A lysine on one of the target's strands marked the site, meeting an aspartate of the binder beside a patch of aromatic and aliphatic side chains. The target was an LVIVD repeat-containing protein from Flammeovirgaceae, and the binder a 114-residue nanobody. All structures and binding outcomes here were computed, not measured.

Target: MRYFPIAISIFLIWSCTIEDQPPFNNSNDGRTAYEPMLMTRVQMETSIKVISPREINRPGKIYFKDGFIFLNEKYEGVHVIDNRNPADPKNVKFIKIPGCLDMAVKNNTLYVDNAVDLVAIDLSSQGFIEVSRQKNVFPELLPPDQIEMPIAFTAEKRPADTYIVSWKKFD

Starting binder: QVQLVESGGGLVQVGGSLRLSCVVSGSSFSSGLIGWYRQAPGKRREMVADIVFMSLADYAGSVKGRFTISRDNAKKTSYLQMNNVKPEDTGVYYCRLINGRDYWGQGTQVTVSS

The predicted pose of the binder on its target:
Amino acid sequence: MRYFPIAISIFLIWSCTIEDQPPFNNSNDGRTAYEPMLMTRVQMETSIKVISPREINRPGKIYFKDGFIFLNEKYEGVHVIDNRNPADPKNVKFIKIPGCLDMAVKNNTLYVDNAVDLVAIDLSSQGFIEVSRQKNVFPELLPPDQIEMPIAFTAEKRPADTYIVSWKKFD
Amino acid sequence: QVQLVESGGGLVQVGGSLRLSCVVSGSSFSSGLIGWYRQAPGKRREMVADIVFMSLADYAGSVKGRFTISRDNAKKTSYLQMNNVKPEDTGVYYCRLINGRDYWGQGTQVTVSS
């Protein structure tokens, strides 16, 4: 919790509009305050890993199922939180998924975006986390301040075989 | 009352194999985190491997590729298969369960002899 303070806290329910979200740029001037983070197809398809719990920094969508909380870490993956004791929830795993902004759980399957791909993760299959991948289901991630892809970062202008998995603000 | 009983520890030669078991009684076992930690003399207890659900396994870098965690929900048992053991694998191995609360076993000694 370094640069996303409790400003999205419980104090301002009507202001649960995302304060760490940059101003939306409605002009189509092609400028963005962000640069894309890229992966090749091979890097992206081999990027999903289960790791130890990590700090929640940029939380996104939340999904509750069977006493567990699945919480998106924007562009980076999913926190798995055991909330079966609500007084003492336990962050128990992180699923690293570059380019992840959305998820759903049905039965024992976690569906996530991995940039432009739809990936199913079978929580009931021992020793194997990825069940299936449907390639190129989603449009490429837009920078947070744009409504369309800036010309400089279109697939035509980027190196071949690259996919946007994150957007990092210029400094 | 929840009890975790480890077994399968003992003396093993460098490069050998050993299989640890942890039997859980008095609690629901499925879905929760089940894991193995170890503590060498004079060192802090460290995670070796753990698993949430059936598929979300993680390993310490020092054991990745050599150790395998598994679970059998019908028997309420977790296994740690230790292959190609090294002297640094010597220590007391503890089973851990998170199932709304955090539970630990009493530990089983593993000694790797050269």

Numbering runs sequentially along each chain, not by an antibody scheme. In the starting model, the binder's CDR2 paired D50 with that lysine, target K93, and set F53 and L56 against the hydrophobic patch. CDR1 rested on target F68 and V92, while CDR3 reached target R84, N85 and K90.

## Round 1: S28T, A57I, R101D

For binding to the target, S28T, A57I and R101D together were predicted to be beneficial. In CDR3, R101 had lacked a steady partner, whereas D101 hydrogen-bonded to target N85, and the neighbouring G100 backbone gained a bond to target D82. In CDR2, I57 brushed target V50 and K93 as alanine had, and also G127. CDR1 position 28 stayed without a lasting contact. The CDR3 bonds offered the likeliest explanation, though no change was isolated. All three were carried forward into the running best.

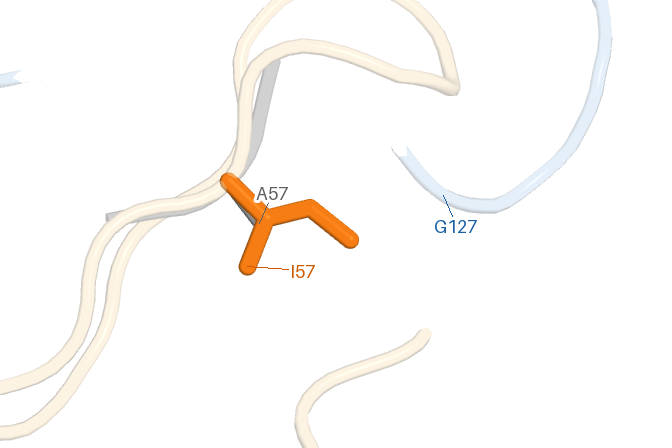
A57I beside target G127, with the old side chain gray, the new one orange and the target blue. Here and below, any dashes link polar atoms that lie close in one sampled model; a bond that most other predictions lack is treated as absent in the text.

## Round 2: G32S, M54E

With G32S and M54E, predicted affinity sank far below the running best. Binder G32 had grazed target R84, while M54 had lain along target S124, S125 and Q126, bonding backbone to backbone with L123 and G127. No reliable complex emerged for the variant. Holding a charged glutamate against that loop may have been costly, but the serine could also have contributed. Both were dropped.

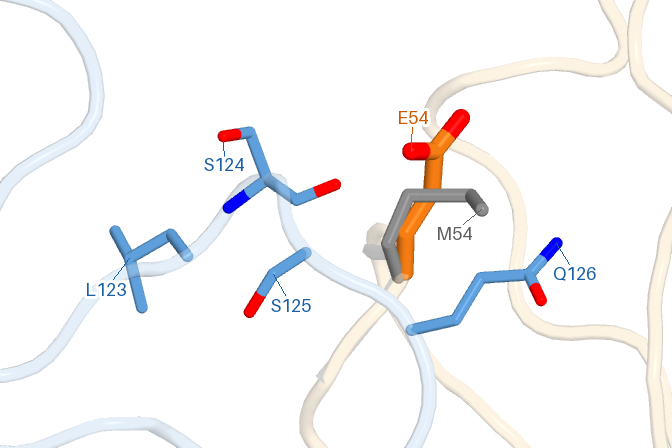
M54E with target L123, S124, S125 and Q126.

## Round 3: S55M, L56Y

S55M and L56Y sent modelled binding sharply downward. Binder S55 had hydrogen-bonded to the backbone of target D122 and L123, and L56 had nestled among target V50, K93, I95 and L123. The variant could not be placed with confidence. Methionine lacks serine's hydroxyl, and both replacements added bulk where room may have been scarce. Neither was kept.

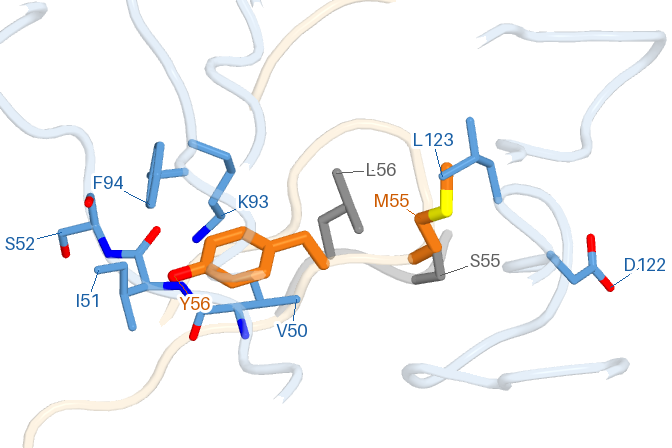
L56Y and S55M laid onto the earlier pose, near target V50, K93, D122 and L123.

## Round 4: M54E, I98V

The variant with M54E and I98V was assessed, and the computed verdict was strongly detrimental. Its position on the target was uncertain. Valine shortened a CDR3 side chain that had leaned on target D82, K90 and V92, while glutamate again replaced the methionine along the target loop around S125. A second loss involving M54E cast suspicion on that charge without isolating it. The running best stood.

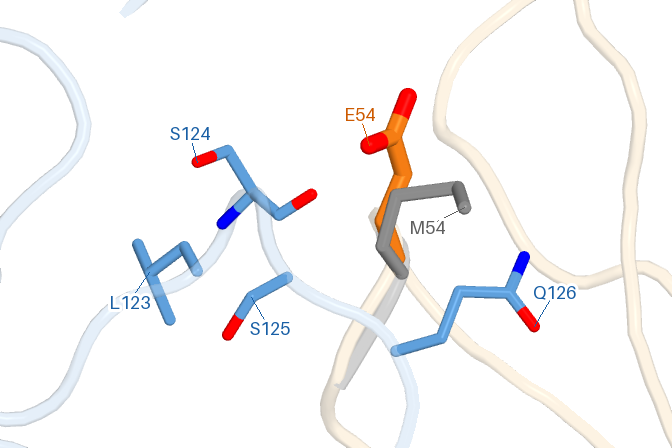
M54E beside the target stretch from L123 to Q126.

## Round 5: F53L, I57V, D58L

Carrying F53L, I57V and D58L, the binder lost much of its predicted affinity. Binder F53 had sat against target F68, F70, V80 and L123, and D58 had touched target I51 and hydrogen-bonded to S52. Binder I57 had been peripheral. No credible arrangement replaced these contacts, possibly because leucine supplied neither the aromatic ring nor the hydrogen-bond acceptors. The set was discarded.

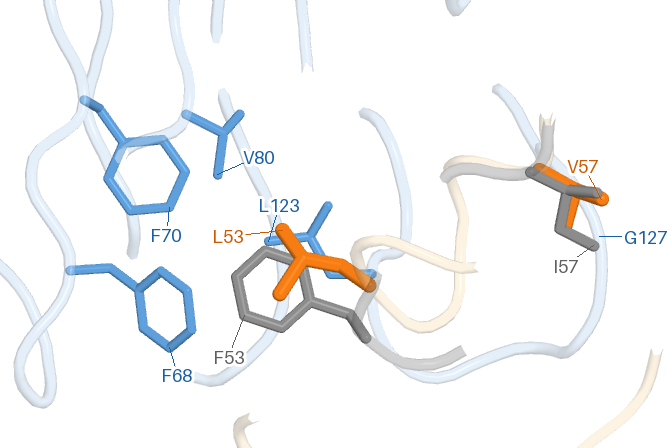
F53L and I57V on the earlier pose, with target F68, F70, V80, L123 and G127.

## Round 6: M54L, D102V

With M54L and D102V, predicted binding deteriorated greatly versus the running best. Binder D102 had only skimmed target K90, whereas M54 had followed the target loop closely. Although leucine kept position 54 hydrophobic, the complex was unresolved. Methionine's flexible, unbranched shape may have mattered, or the negative charge near K90 may have. Both changes were left behind.

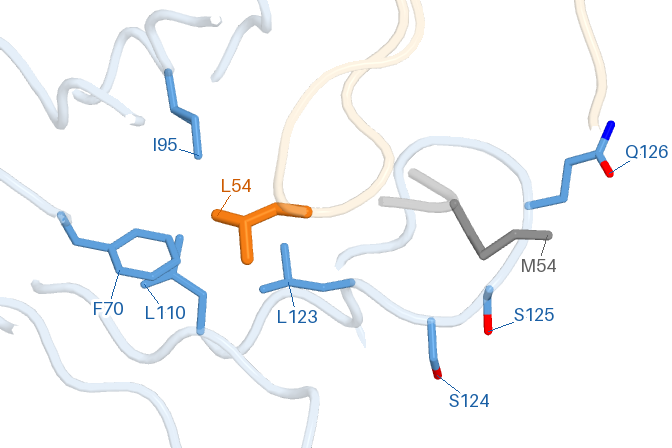
M54L overlaid on the earlier pose, near target F70, I95 and L123 to Q126.

## Round 7: S30I, G32D, L56M

For binding, the combination of S30I, G32D and L56M was computed to be highly detrimental. Binder D32 formed a salt bridge with target R84, which glycine had hardly reached, and I30 lost serine's faint contact there. Binder M56 kept target V50, K93 and I95 but traded L123 for V80.

Elsewhere, the binder's I98 backbone gained a bond to target R84, N99 lost its own, and F53 came away from target F70. The new salt bridge apparently did not repay the disturbed contacts, and the variant was set aside.

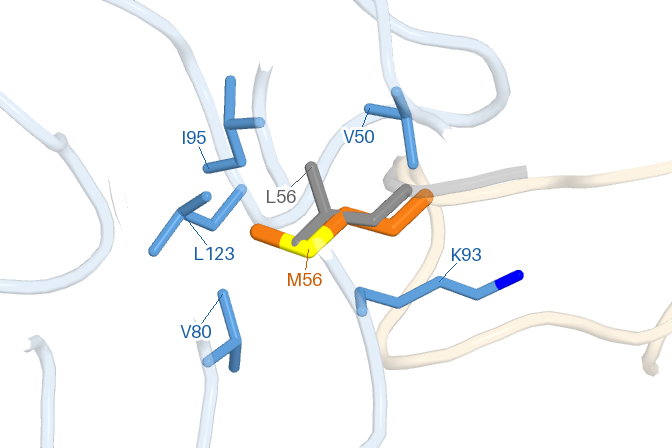
L56M among target V50, V80, K93, I95 and L123.

## Round 8: D58I, N99W

With D58I and N99W, expected affinity fell far below the running best. Binder D58 had hydrogen-bonded to target S52, and N99 to target R84. The variant had no dependable placement, plausibly because hydrophobic side chains could not replace those polar links in CDR2 and CDR3. Neither was retained.

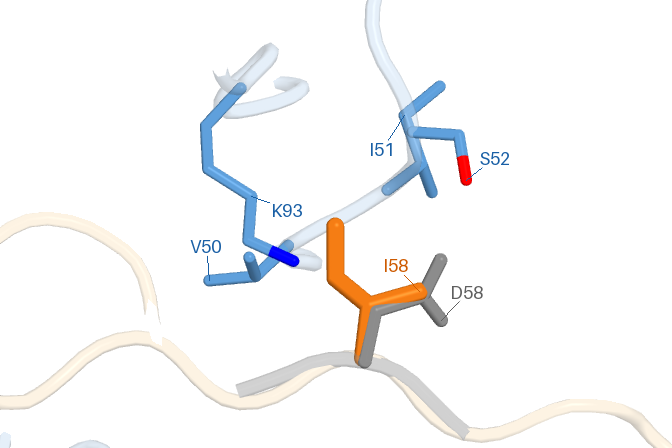
D58I on the earlier pose, with target V50, I51, S52 and K93.

## Round 9: L56Y, D101L

L56Y and D101L moved predicted binding steeply downward. The binder adopted a different pose, in which Y56 lay on target Y111 and L118 and hydrogen-bonded to S132, away from leucine's old seat by V50 and I95. Binder L101 lost aspartate's bond to target N85 and found no steady partner. As in round 3, tyrosine may have fitted the original patch poorly. The running best was unchanged.

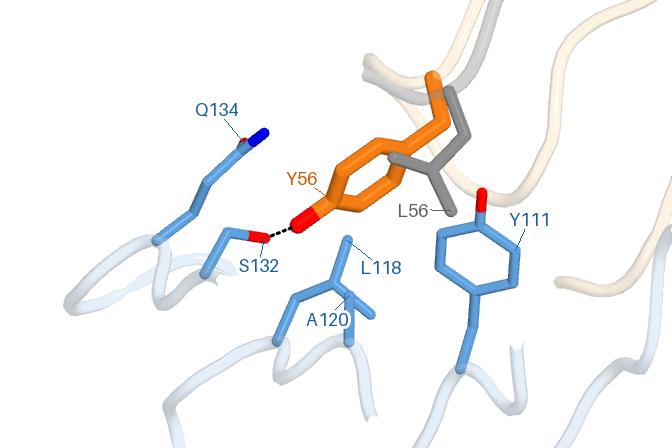
L56Y with the old binder laid onto the new pose, near target Y111, L118 and S132.

## Round 10: D50W, S55H

The D50W and S55H variant was evaluated, and the predicted verdict was severely detrimental. Tryptophan removed the charge that had paired with target K93, and histidine put a ring where a small serine had bonded to the backbone of target D122 and L123. Either could explain why no trustworthy complex appeared. Both were dropped.

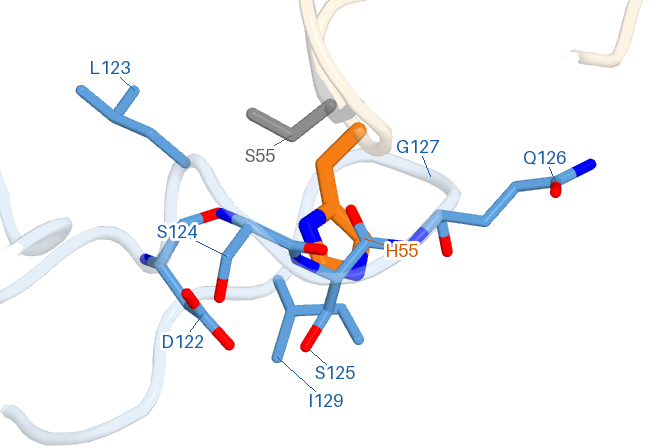
S55H laid onto the earlier pose, beside target D122 to G127 and I129.

## Round 11: S30Y, I51Y, I98T

Given S30Y, I51Y and I98T, the binder lost a great deal of modelled affinity. Binder S30 and I51 had made only glancing contact with target R84 and K93, respectively, while I98 had rested on target D82, K90 and V92. The new binding mode was uncertain. Threonine offered less hydrophobic surface, and tyrosine at 51, a position that usually faces into a nanobody's fold, may have distorted CDR2. None was kept.

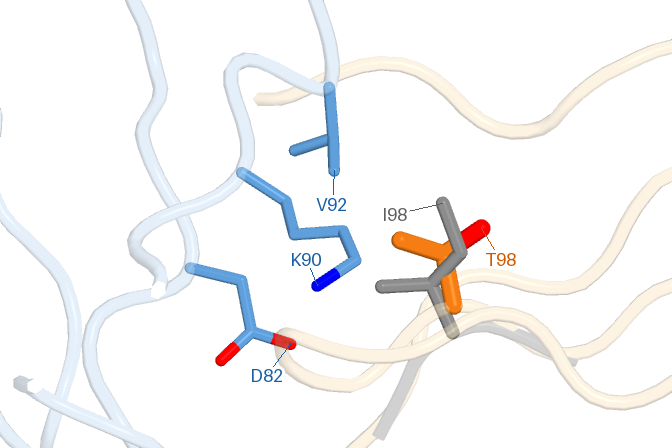
I98T on the earlier pose, with target D82, K90 and V92.

## Round 12: S55T, G100F

With S55T and G100F, computed binding worsened greatly against the running best. Threonine preserved the hydroxyl of binder S55 but added a methyl group near the target backbone. Phenylalanine replaced a CDR3 glycine whose backbone had bonded to target D82. Crowding at either spot was plausible, though the variant gave no firm structure to check. It went no further.

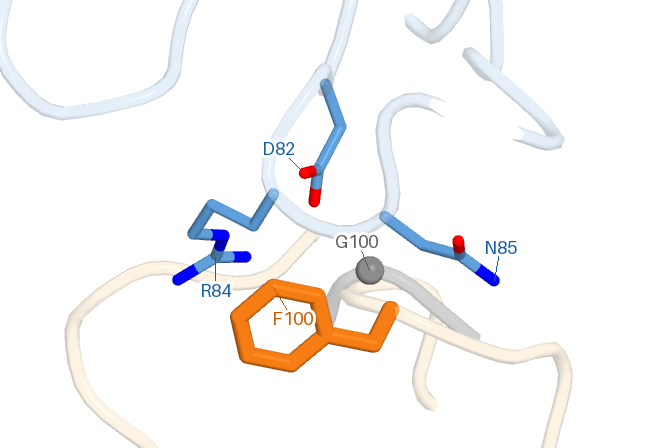
G100F overlaid on the earlier pose, near target D82, R84 and N85.

## Round 13: S31Y, D50E

For binding to the target, S31Y with D50E was predicted to be very detrimental. Binder S31 had sat against target F68, and D50 had formed the salt bridge with target K93. No convincing pose was found. Glutamate kept the charge but may have overreached the lysine, or tyrosine may have been too large beside F68. The pair was discarded.

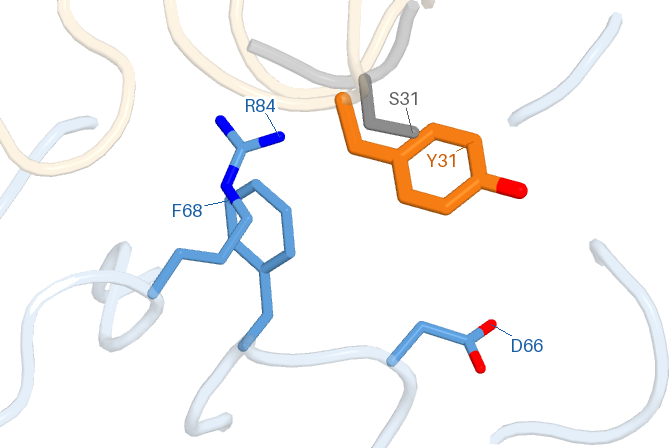
S31Y on the earlier pose, with target D66, F68 and R84.

## Round 14: F53Y, D58N

The F53Y and D58N variant's predicted affinity dropped far beneath the running best. Tyrosine added a hydroxyl to the ring that had lain among target F68, F70, V80 and L123, and asparagine removed the charge beside target S52. Conservative as both were, the binder's placement became unreliable, perhaps through a buried hydroxyl or weaker hydrogen bonds. Neither was carried forward.

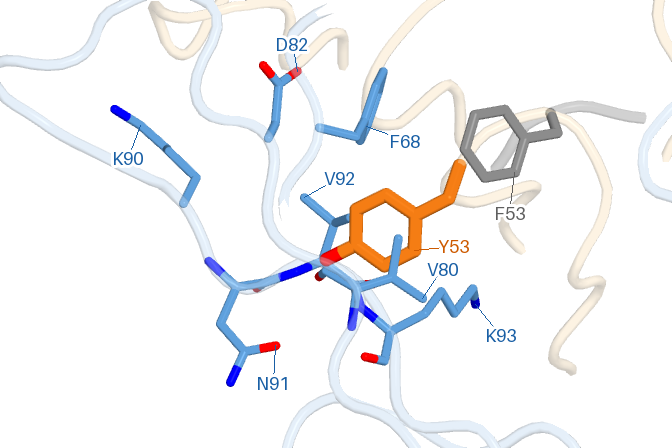
F53Y laid onto the earlier pose, near target F68, V80, D82 and V92.

## Round 15: S31M, F53L, M54T

S31M, F53L and M54T drove computed binding far downward. Binder S31 and F53 had shared target F68, and M54 had covered target S124 to Q126. The variant yielded no well-defined complex. Smaller side chains at 53 and 54 probably left that surface poorly filled, although M31 could also have interfered. The running best stayed in place.

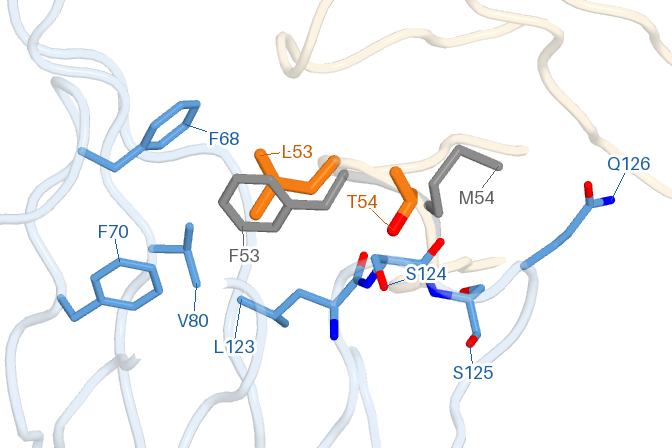
F53L and M54T on the earlier pose, with target F68, F70, V80 and L123 to Q126.

## Round 16: S30D, S31N

The S30D and S31N variant was assessed, and the computed verdict was beneficial. Binder D30 grazed target R84 and N31 rested on target F68, just as the serines had, so these contacts did not explain the gain. A negative charge near the arginine may have helped, but no salt bridge appeared. Both changes joined the running best.

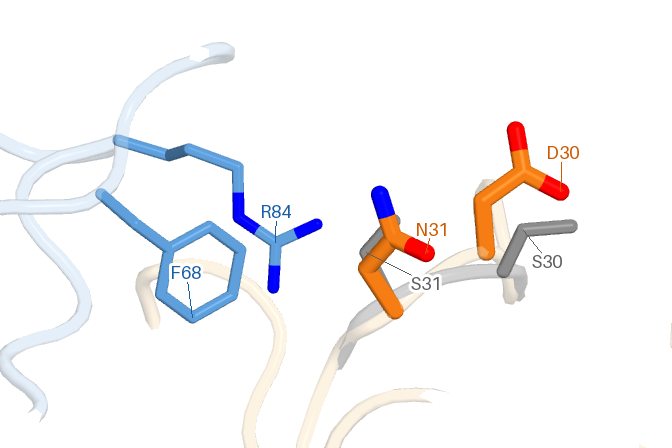
S31N and S30D with target F68 and R84.

## Round 17: L56P, D58L

With L56P and D58L, the binder lost much of its expected affinity. Binder L56 had fitted against target V50, I95 and L123, and D58 had bonded to target S52. The variant could not be positioned reliably. Proline may have bent the CDR2 backbone while giving up packing, and leucine's side chain could not hydrogen-bond. Both were dropped.

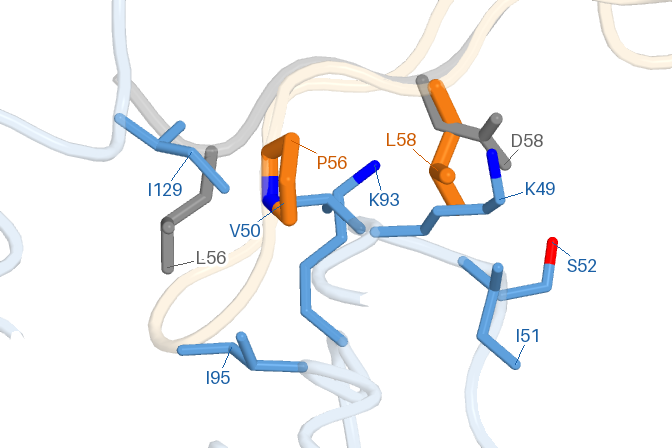
L56P and D58L overlaid on the earlier pose, near target V50, I51, S52 and I95.

## Round 18: D58Y, I98F, G100K

With D58Y, I98F and G100K, modelled binding deteriorated sharply versus the running best. Binder D58 had held target S52, I98 had lain on target K90 and V92, and the G100 backbone had bonded to target D82 and K90. Every replacement was larger, and lysine brought positive charge near target R84 and K90. Crowding or repulsion may explain why no secure pose emerged. None was retained.

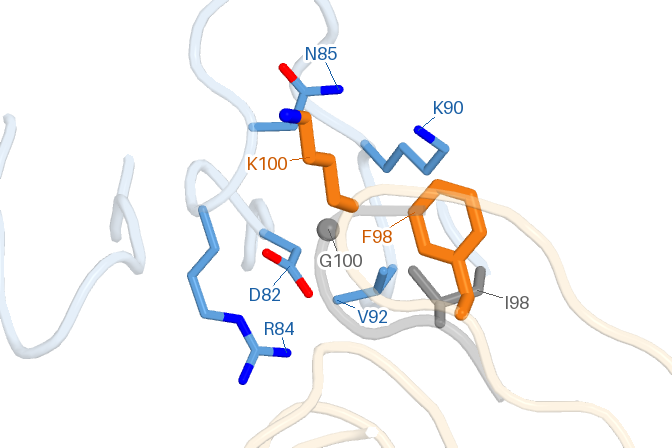
I98F and G100K on the earlier pose, with target D82, R84, N85, K90 and V92.

## What the target wanted

The overall best was the round 16 design, carrying S28T, S30D, S31N, A57I and R101D. It was predicted to bind far better than the start.

Final binder: QVQLVESGGGLVQVGGSLRLSCVVSGSTFDNGLIGWYRQAPGKRREMVADIVFMSLIDYAGSVKGRFTISRDNAKKTSYLQMNNVKPEDTGVYYCRLINGDDYWGQGTQVTVSS

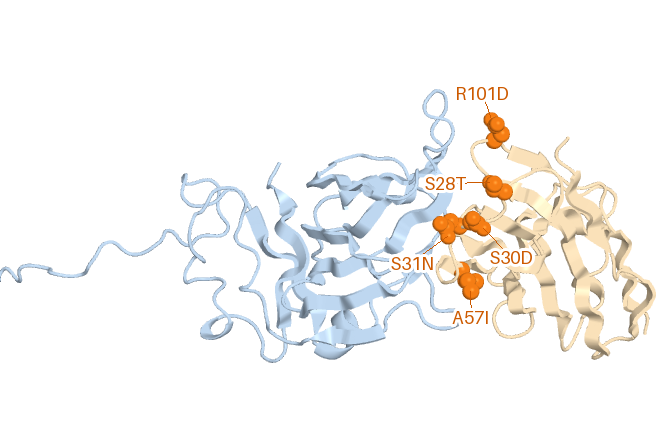
The whole final complex, with the target pale blue, the binder pale orange and side chains that differ from the start as orange spheres.

The predictions favored keeping the binder's CDR2 core. That meant a short acid at 50 for target K93, phenylalanine at 53 for target F68, F70 and L123, and methionine at 54 along the target loop. It also meant serine at 55 for the target backbone, leucine at 56 for target V50 and I95, and aspartate at 58 for target S52. Binder L33 and V52, never varied, covered target V92. In CDR3, the favored set was isoleucine at 98 for packing, asparagine at 99 for target R84, glycine at 100 for backbone bonds, and aspartate at 101 for target N85.

Predicted gains came at the margins, with small polar or acidic residues near target R84 and N85, although the variant with an acid at binder 32 fared badly. Since changes always came in groups, each single-position preference remained an inference. Taken together, the predictions argued against enlarging binder 55 or 100, removing the aspartates at 50 or 58, and reshaping 53, 54, 56 or 98, even with similar residues.